Scientist: A lone tryptophan sits among the hydrophobic and basic side chains of this site, on an ACB domain-containing protein from Flavobacteriales.

The target is: MLNTLDIQFKEAYEKASSIKEKLPPDTMLRLYSYYKQAVKGDMFALNENDNDNLRNSFKFNAWIQLRGMNENQAKQEYINLVNSIIK

The starting minibinder is: DDDDEDEGGNTPAGALERFGRRQDRLFRRLMRALDRAIKRAEARGLSPAQDRRIIARIVARAQREAARIFQRAKRELVRAQQ

Predicted complex (target, then binder):
């Protein structure tokens, strides 16, 4: 069964690829940042087979605080931003 | 410095690539700083509450650097679009 969020994210990416108009710098940076977070947010799969430990938990939480959102939140923000640009 | 400032030239794509690389370097620096701080805290027998405070300071500094990276990328994009 397909994940609805993932389908919507892929559709938004395809729409964004067709944008030909000049975008404001802040918008370009937001699109880039949300996309990067959406596809690379699981960078802490350290020691998955050994279970998480306290050190990995602190690192994961620090990464989330730096980014400000998790992968699914980033997908949703990307979708929202693209749809606001294309109507 | 080890910056790839001229990679991509003065183009929007180049500015975005440099932005991404600076973010990646910041992330790696953050992880190394956390590793060092946790090792020192363990050697000193610090409590989990003390660990959390140390980590919070490191994260706050990284957030300020992230903001500087964002502003630099914005300036580079403004230049590239002119």
């Amino acid at each position: 069964m397909l994940n609805t969020l993932d389908i919507q994210f892929k559709e938004a990416y395809e729409k964004a690829s067709s944008i030909k108009e000049k975008l404001p710098p802040d918008t370009m940076l937001r699109l880039y940042s949300y996309y990067k977070q959406a596809v690379k947010g699981d960078m802490f799969a350290l020691n998955e087979n050994d279970n998480d430990n306290l050190r990995n938990s602190f690192k994961f939480n620090a990464w989330i605080q730096l980014r400000g959102m998790n992968e699914n939140q980033a997908k949703q923000e990307y979708i929202n931003l693209v749809n606001s640009i294309i109507k | 410095d080890d910056d790839d400032e001229d990679e991509g030239g003065n183009t929007p794509a180049g500015a975005l690539e440099r932005f991404g690389r600076r973010q990646d370097r910041l992330f790696r620096r953050l992880m190394r700083a956390l590793d060092r701080a946790i090792k020192r805290a363990e050697a000193r027998g610090l409590s989990p509450a003390q660990d959390r405070r140390i980590i919070a300071r490191i994260v706050a500094r990284a957030q300020r650097e992230a903001a500087r990276i964002f502003q630099r990328a914005k300036r580079e994009l403004v230049r590239a679009q002119q």

Colleague: The binder lays two helices across that site. All the structures and outcomes here are computed, and none is measured experimentally.

Scientist: What does changing binder leucine 34 to tryptophan do?

Colleague: Predicted affinity falls. Leucine rests against target Lys59, whereas the variant cannot be placed reliably. The large ring may not fit there.

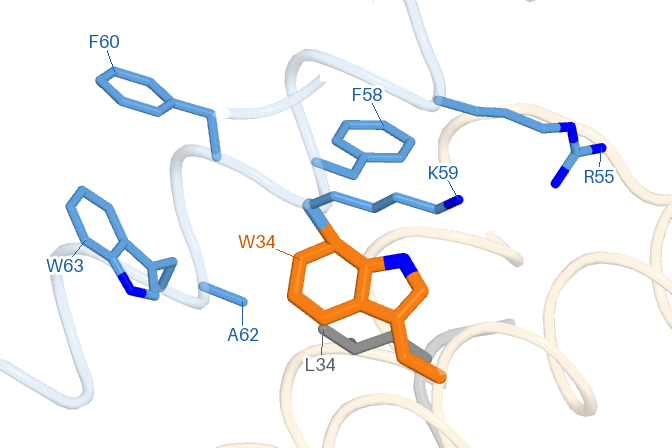
Leucine 34 to tryptophan near target Lys59 and Ala62, with the old side chain gray, the new one orange and target residues blue. Only one of the repeated predictions is pictured each time, with dashes for its possible hydrogen bonds; the description keeps to bonds found in a majority of the models.

Scientist: And phenylalanine 70 to tryptophan, on the binder's second helix?

Colleague: Predicted affinity rises sharply, making this the current lead. Phenylalanine lies against target Leu29. Tryptophan keeps that contact, reaches target Arg30 and hydrogen-bonds to target Asp26. Its broader ring and NH donor probably suit this partly greasy, partly polar patch.

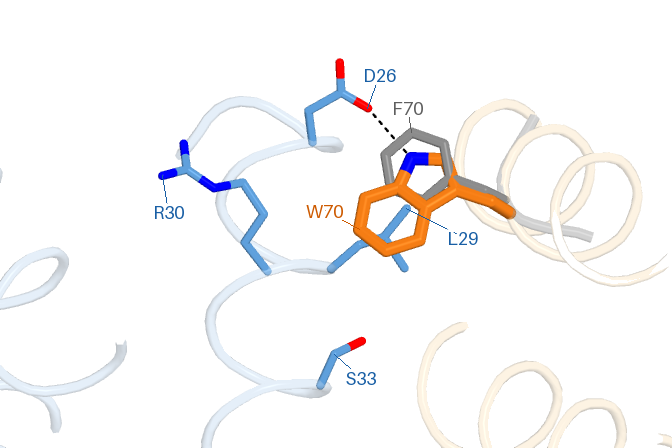
Phenylalanine 70 to tryptophan, with target Asp26, Leu29 and Arg30.

Scientist: Building on that, what about leucine 16 to phenylalanine with phenylalanine 19 to leucine?

Colleague: Predicted affinity falls steeply. Both original first-helix residues touch target Tyr32, with Leu16 also on target Met28 and Phe19 on target Leu29. The swap leaves no dependable pose, suggesting that shape matters beyond hydrophobicity.

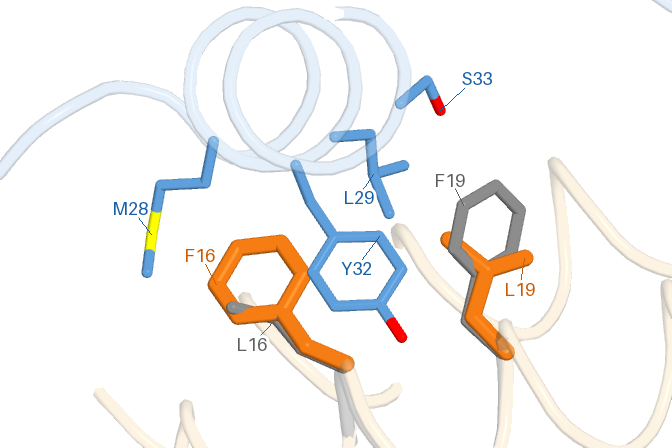
Leucine 16 to phenylalanine and phenylalanine 19 to leucine, overlaid on the earlier pose near target Met28, Leu29 and Tyr32.

Scientist: Phenylalanine 19 to tryptophan, plus aspartate 35 to tyrosine?

Colleague: There is a large fall in predicted affinity, and the binder's placement becomes uncertain. Tryptophan may crowd target Leu29 and Tyr32, while tyrosine cannot reproduce aspartate's salt bridge to target Lys59. Either could be responsible.

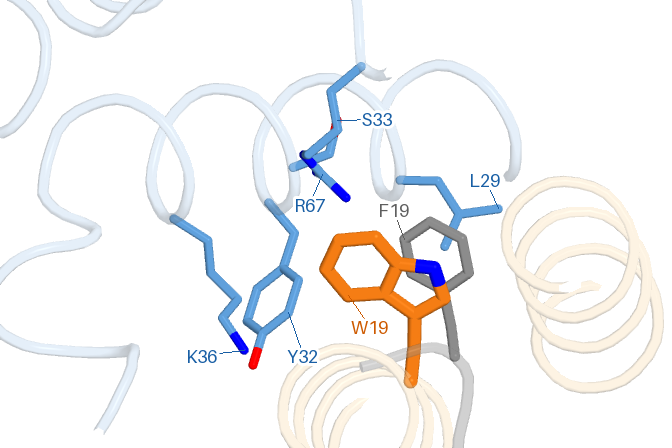
Phenylalanine 19 to tryptophan, beside target Leu29 and Tyr32.

Scientist: How about aspartate 35 to glutamate and lysine 39 to arginine?

Colleague: Predicted affinity holds level, so the current lead stays. Glutamate keeps the bridge to target Lys59 and adds one to target Arg55. However, binder position 39 still puts positive charge beside that arginine, and binder Glu42 now approaches target Asp52, possibly offsetting the gain.

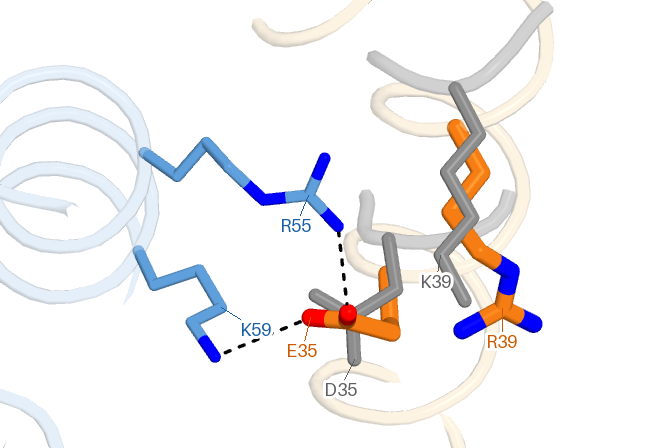
Aspartate 35 to glutamate and lysine 39 to arginine, with target Arg55 and Lys59.

Scientist: Lysine 74 to arginine, together with leucine 77 to glutamine?

Colleague: Predicted affinity falls a long way. In the current lead, Lys74 pairs with target Asp26, and Leu77 covers target Pro25, Met28 and Leu29. The variant's geometry is unresolved, but a polar amide on that nonpolar patch seems the likelier problem.

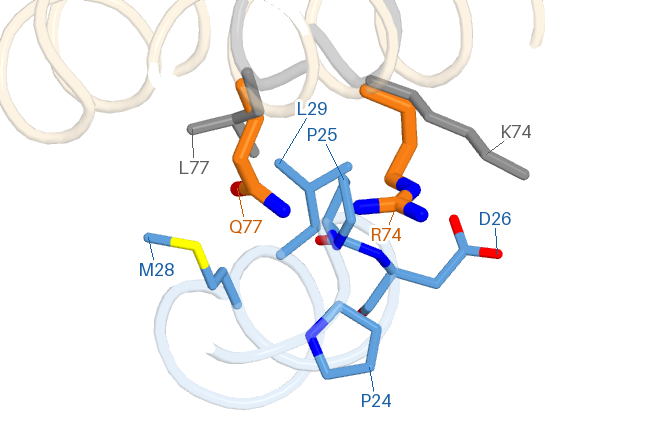
Lysine 74 to arginine and leucine 77 to glutamine, overlaid on the earlier pose near target Pro25, Asp26 and Leu29.

Scientist: What of leucine 34 to valine with glutamine 81 to arginine?

Colleague: The pair brings a steep fall in predicted affinity, with no trustworthy pose. Binder Leu34 normally meets target Lys59, while Gln81 makes backbone-involving hydrogen bonds with target Lys22 and Leu23. Arginine may disrupt those loop contacts, though the changes aren't separated.

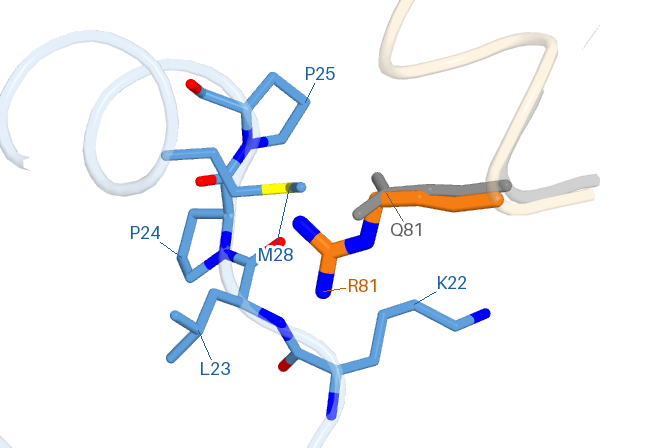
Glutamine 81 to arginine, overlaid on the earlier pose beside target Lys22 and Leu23.

Scientist: And glutamine 23 to leucine with phenylalanine 27 to glutamate?

Colleague: Predicted affinity is about unchanged, and neither is kept. Binder position 23 goes from marginal contact to nothing steady. Like phenylalanine, glutamate touches target Trp63, adding a hydrogen bond there and a salt bridge to target Arg67. Packing lost by binder Leu26 and Leu30 may cancel the benefit.

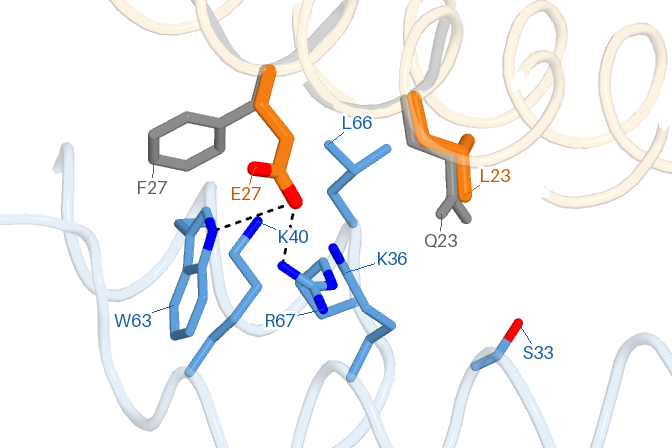
Phenylalanine 27 to glutamate and glutamine 23 to leucine, near target Trp63 and Arg67.

Scientist: Phenylalanine 27 to aspartate, with glutamine 63 to lysine?

Colleague: Predicted affinity rises, and both join the current lead. Aspartate trades ring packing on target Trp63 for a salt bridge to target Arg67. Binder Gln63 only grazes target Gln65, whereas lysine lies against target Leu66. Charge pairing, added packing or both could contribute.

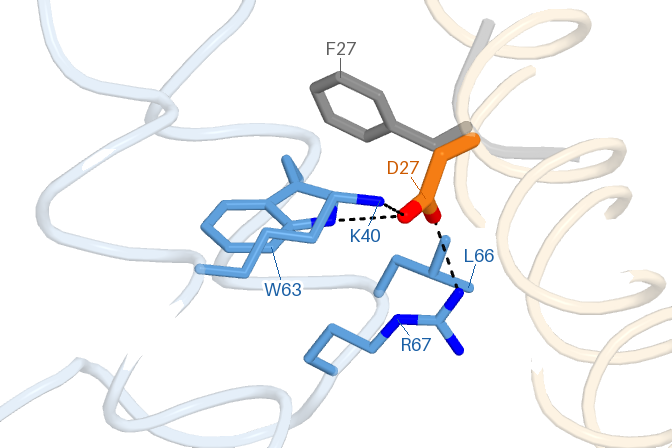
Phenylalanine 27 to aspartate, with target Lys40, Trp63 and Arg67.

Scientist: What happens with leucine 16 to serine and alanine 66 to tyrosine?

Colleague: Predicted affinity falls heavily, and no clear arrangement emerges. Small, polar serine probably cannot replace leucine against target Met28 and Tyr32. Binder Ala66 just brushes target Leu66 and Arg67, where tyrosine may lack room.

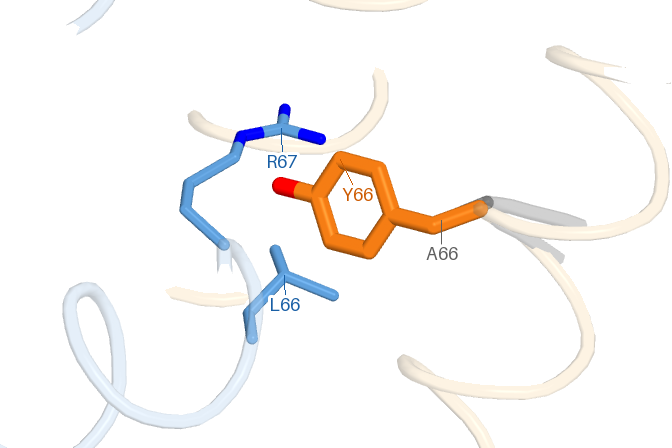
Alanine 66 to tyrosine, overlaid on the earlier pose beside target Leu66 and Arg67.

Scientist: Glutamine 81 to isoleucine alone?

Colleague: Predicted affinity falls sharply, leaving the pose in doubt. Isoleucine's side chain cannot hydrogen-bond, so glutamine's link to the backbone of target Leu23 plausibly helps anchor this end of the binder.

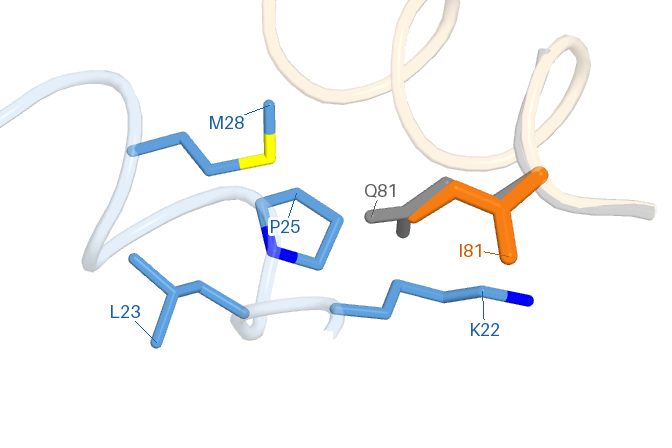
Glutamine 81 to isoleucine, overlaid on the earlier pose near target Lys22 and Leu23.

Scientist: Leucine 26 to glutamate, plus leucine 77 to valine?

Colleague: Predicted affinity scarcely moves, and the current lead stands. Binder position 26 gives up only a faint touch on target Leu66. Valine retains target Pro25 but loses Met28 and Leu29. Binder Leu16 and Val78 gain packing on that patch, perhaps compensating.

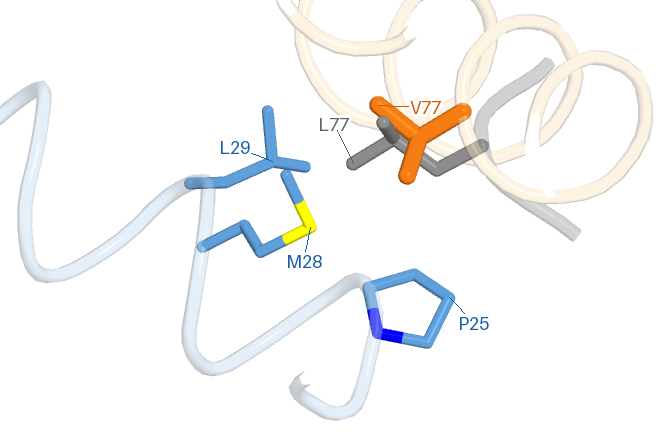
Leucine 77 to valine, with target Pro25, Met28 and Leu29.

Scientist: How does aspartate 27 to isoleucine fare?

Colleague: Predicted affinity falls. Isoleucine reaches target Phe44 and Trp63, but the bridge to target Arg67 disappears, along with some neighbouring packing. Charge appears more useful here than hydrophobic contact.

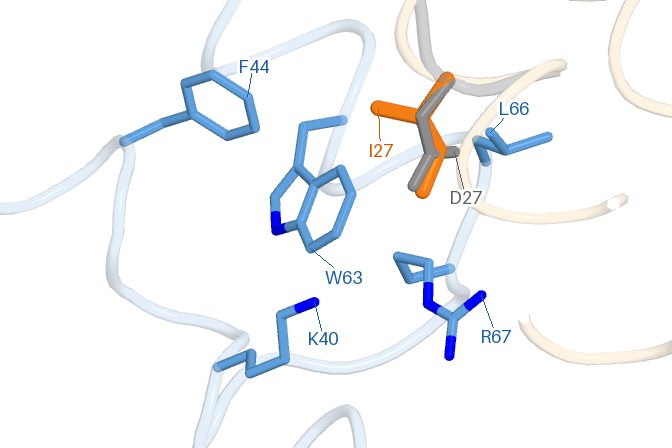
Aspartate 27 to isoleucine, near target Phe44, Trp63 and Arg67.

Scientist: Tryptophan 70 to asparagine with valine 78 to methionine?

Colleague: This variant's predicted affinity falls. Methionine sits more fully on target Pro25 than valine does, but asparagine only skims target Leu29 and loses Asp26 and Arg30. The missing ring is the likely cost.

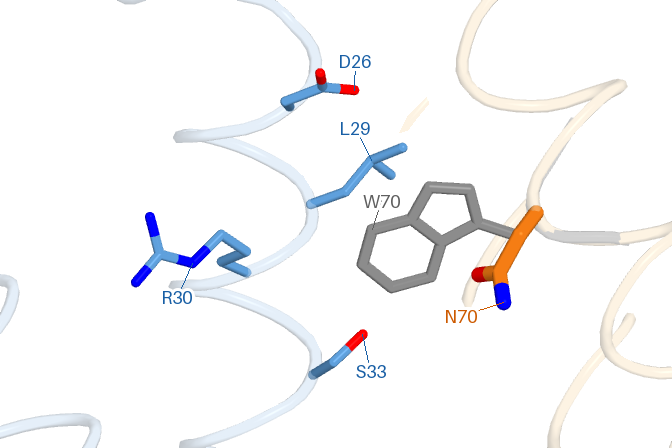
Tryptophan 70 to asparagine, beside target Asp26, Leu29 and Arg30.

Scientist: And leucine 34 to valine with aspartate 51 to isoleucine?

Colleague: Predicted affinity rises, so both enter the current lead. Valine keeps target Lys59 but loses Ala62. Binder Asp51 has no consistent partner, whereas isoleucine meets target Phe58, a plausible but unisolated source of the gain. Valine's acceptability here also points toward binder Arg81 as the trouble in the earlier pairing.

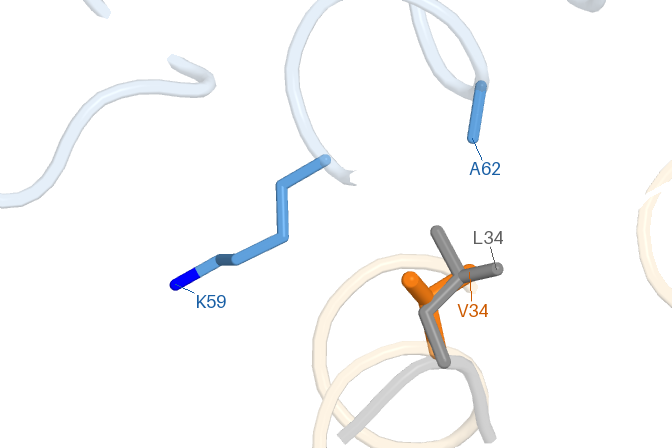
Leucine 34 to valine, with target Lys59 and Ala62.

Scientist: What about tryptophan 70 to phenylalanine now?

Colleague: Predicted affinity falls. Contact with target Leu29 survives, but the hydrogen bond to target Asp26 and the packing against Arg30 go. An aromatic ring alone apparently supplies only part of tryptophan's contribution.

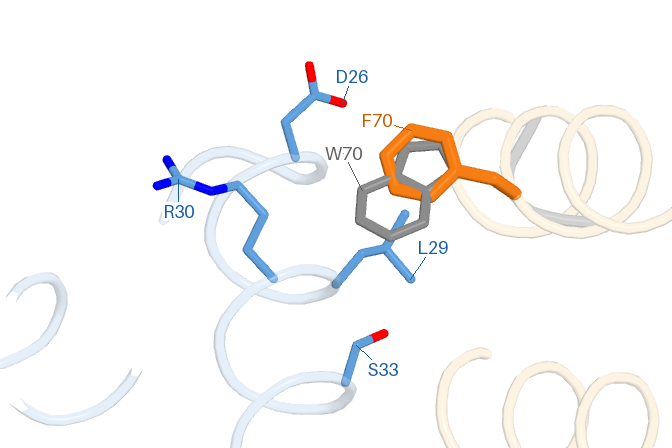
Tryptophan 70 to phenylalanine, near target Asp26, Leu29 and Arg30.

Scientist: Aspartate 27 to tryptophan?

Colleague: The result is a fall in predicted affinity. In the current lead, aspartate bridges target Lys40 and Arg67. Tryptophan merely leans on that arginine, and binder Asp24 also loses its bridge to the lysine. Lost charge pairing probably explains it.

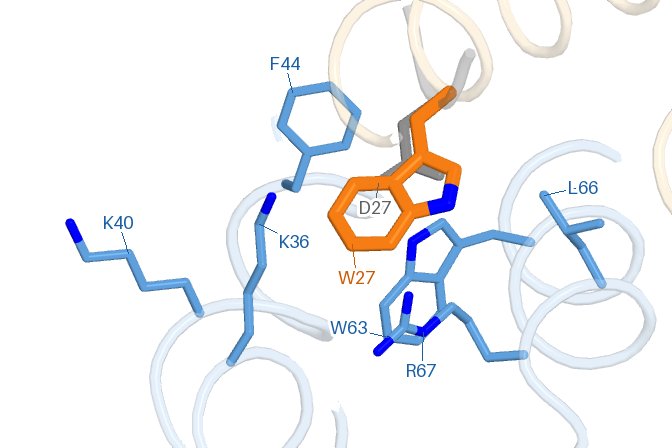
Aspartate 27 to tryptophan, with target Lys40, Trp63 and Arg67.

Scientist: Which design is best overall?

Colleague: The one carrying phenylalanine 27 to aspartate, leucine 34 to valine, aspartate 51 to isoleucine, glutamine 63 to lysine and phenylalanine 70 to tryptophan. Its predicted affinity is far above the start's, with a confidently modelled interface.

Its sequence is: DDDDEDEGGNTPAGALERFGRRQDRLDRRLMRAVDRAIKRAEARGLSPAQIRRIIARIVARAKREAARIWQRAKRELVRAQQ

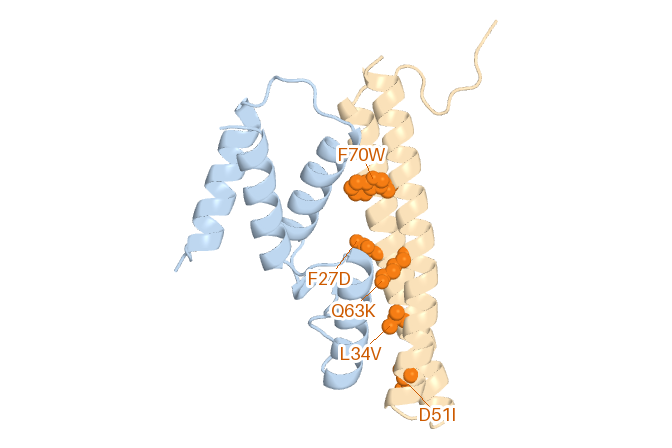
The whole complex, target pale blue and binder pale orange, with side chains that differ from the start as orange spheres.

Scientist: So what does this target want from a binder?

Colleague: The predictions favor tryptophan at binder position 70, spanning target Asp26, Leu29 and Arg30, and glutamine at 81, hydrogen-bonding to the target's loop. At binder position 27, facing target Lys40 and Arg67, they prefer aspartate to isoleucine or tryptophan.

Paired changes give less certain support for binder Leu16 and Phe19 against target Tyr32, a nonpolar residue at 77 over target Pro25, Ile51 against target Phe58, and Lys63 along target Leu66. Binder position 34 accepts leucine or valine, and 35 either acidic residue. The predictions discourage tryptophan at 34, swapping the side chains at 16 and 19, and trading well-placed polar contacts for hydrophobic bulk.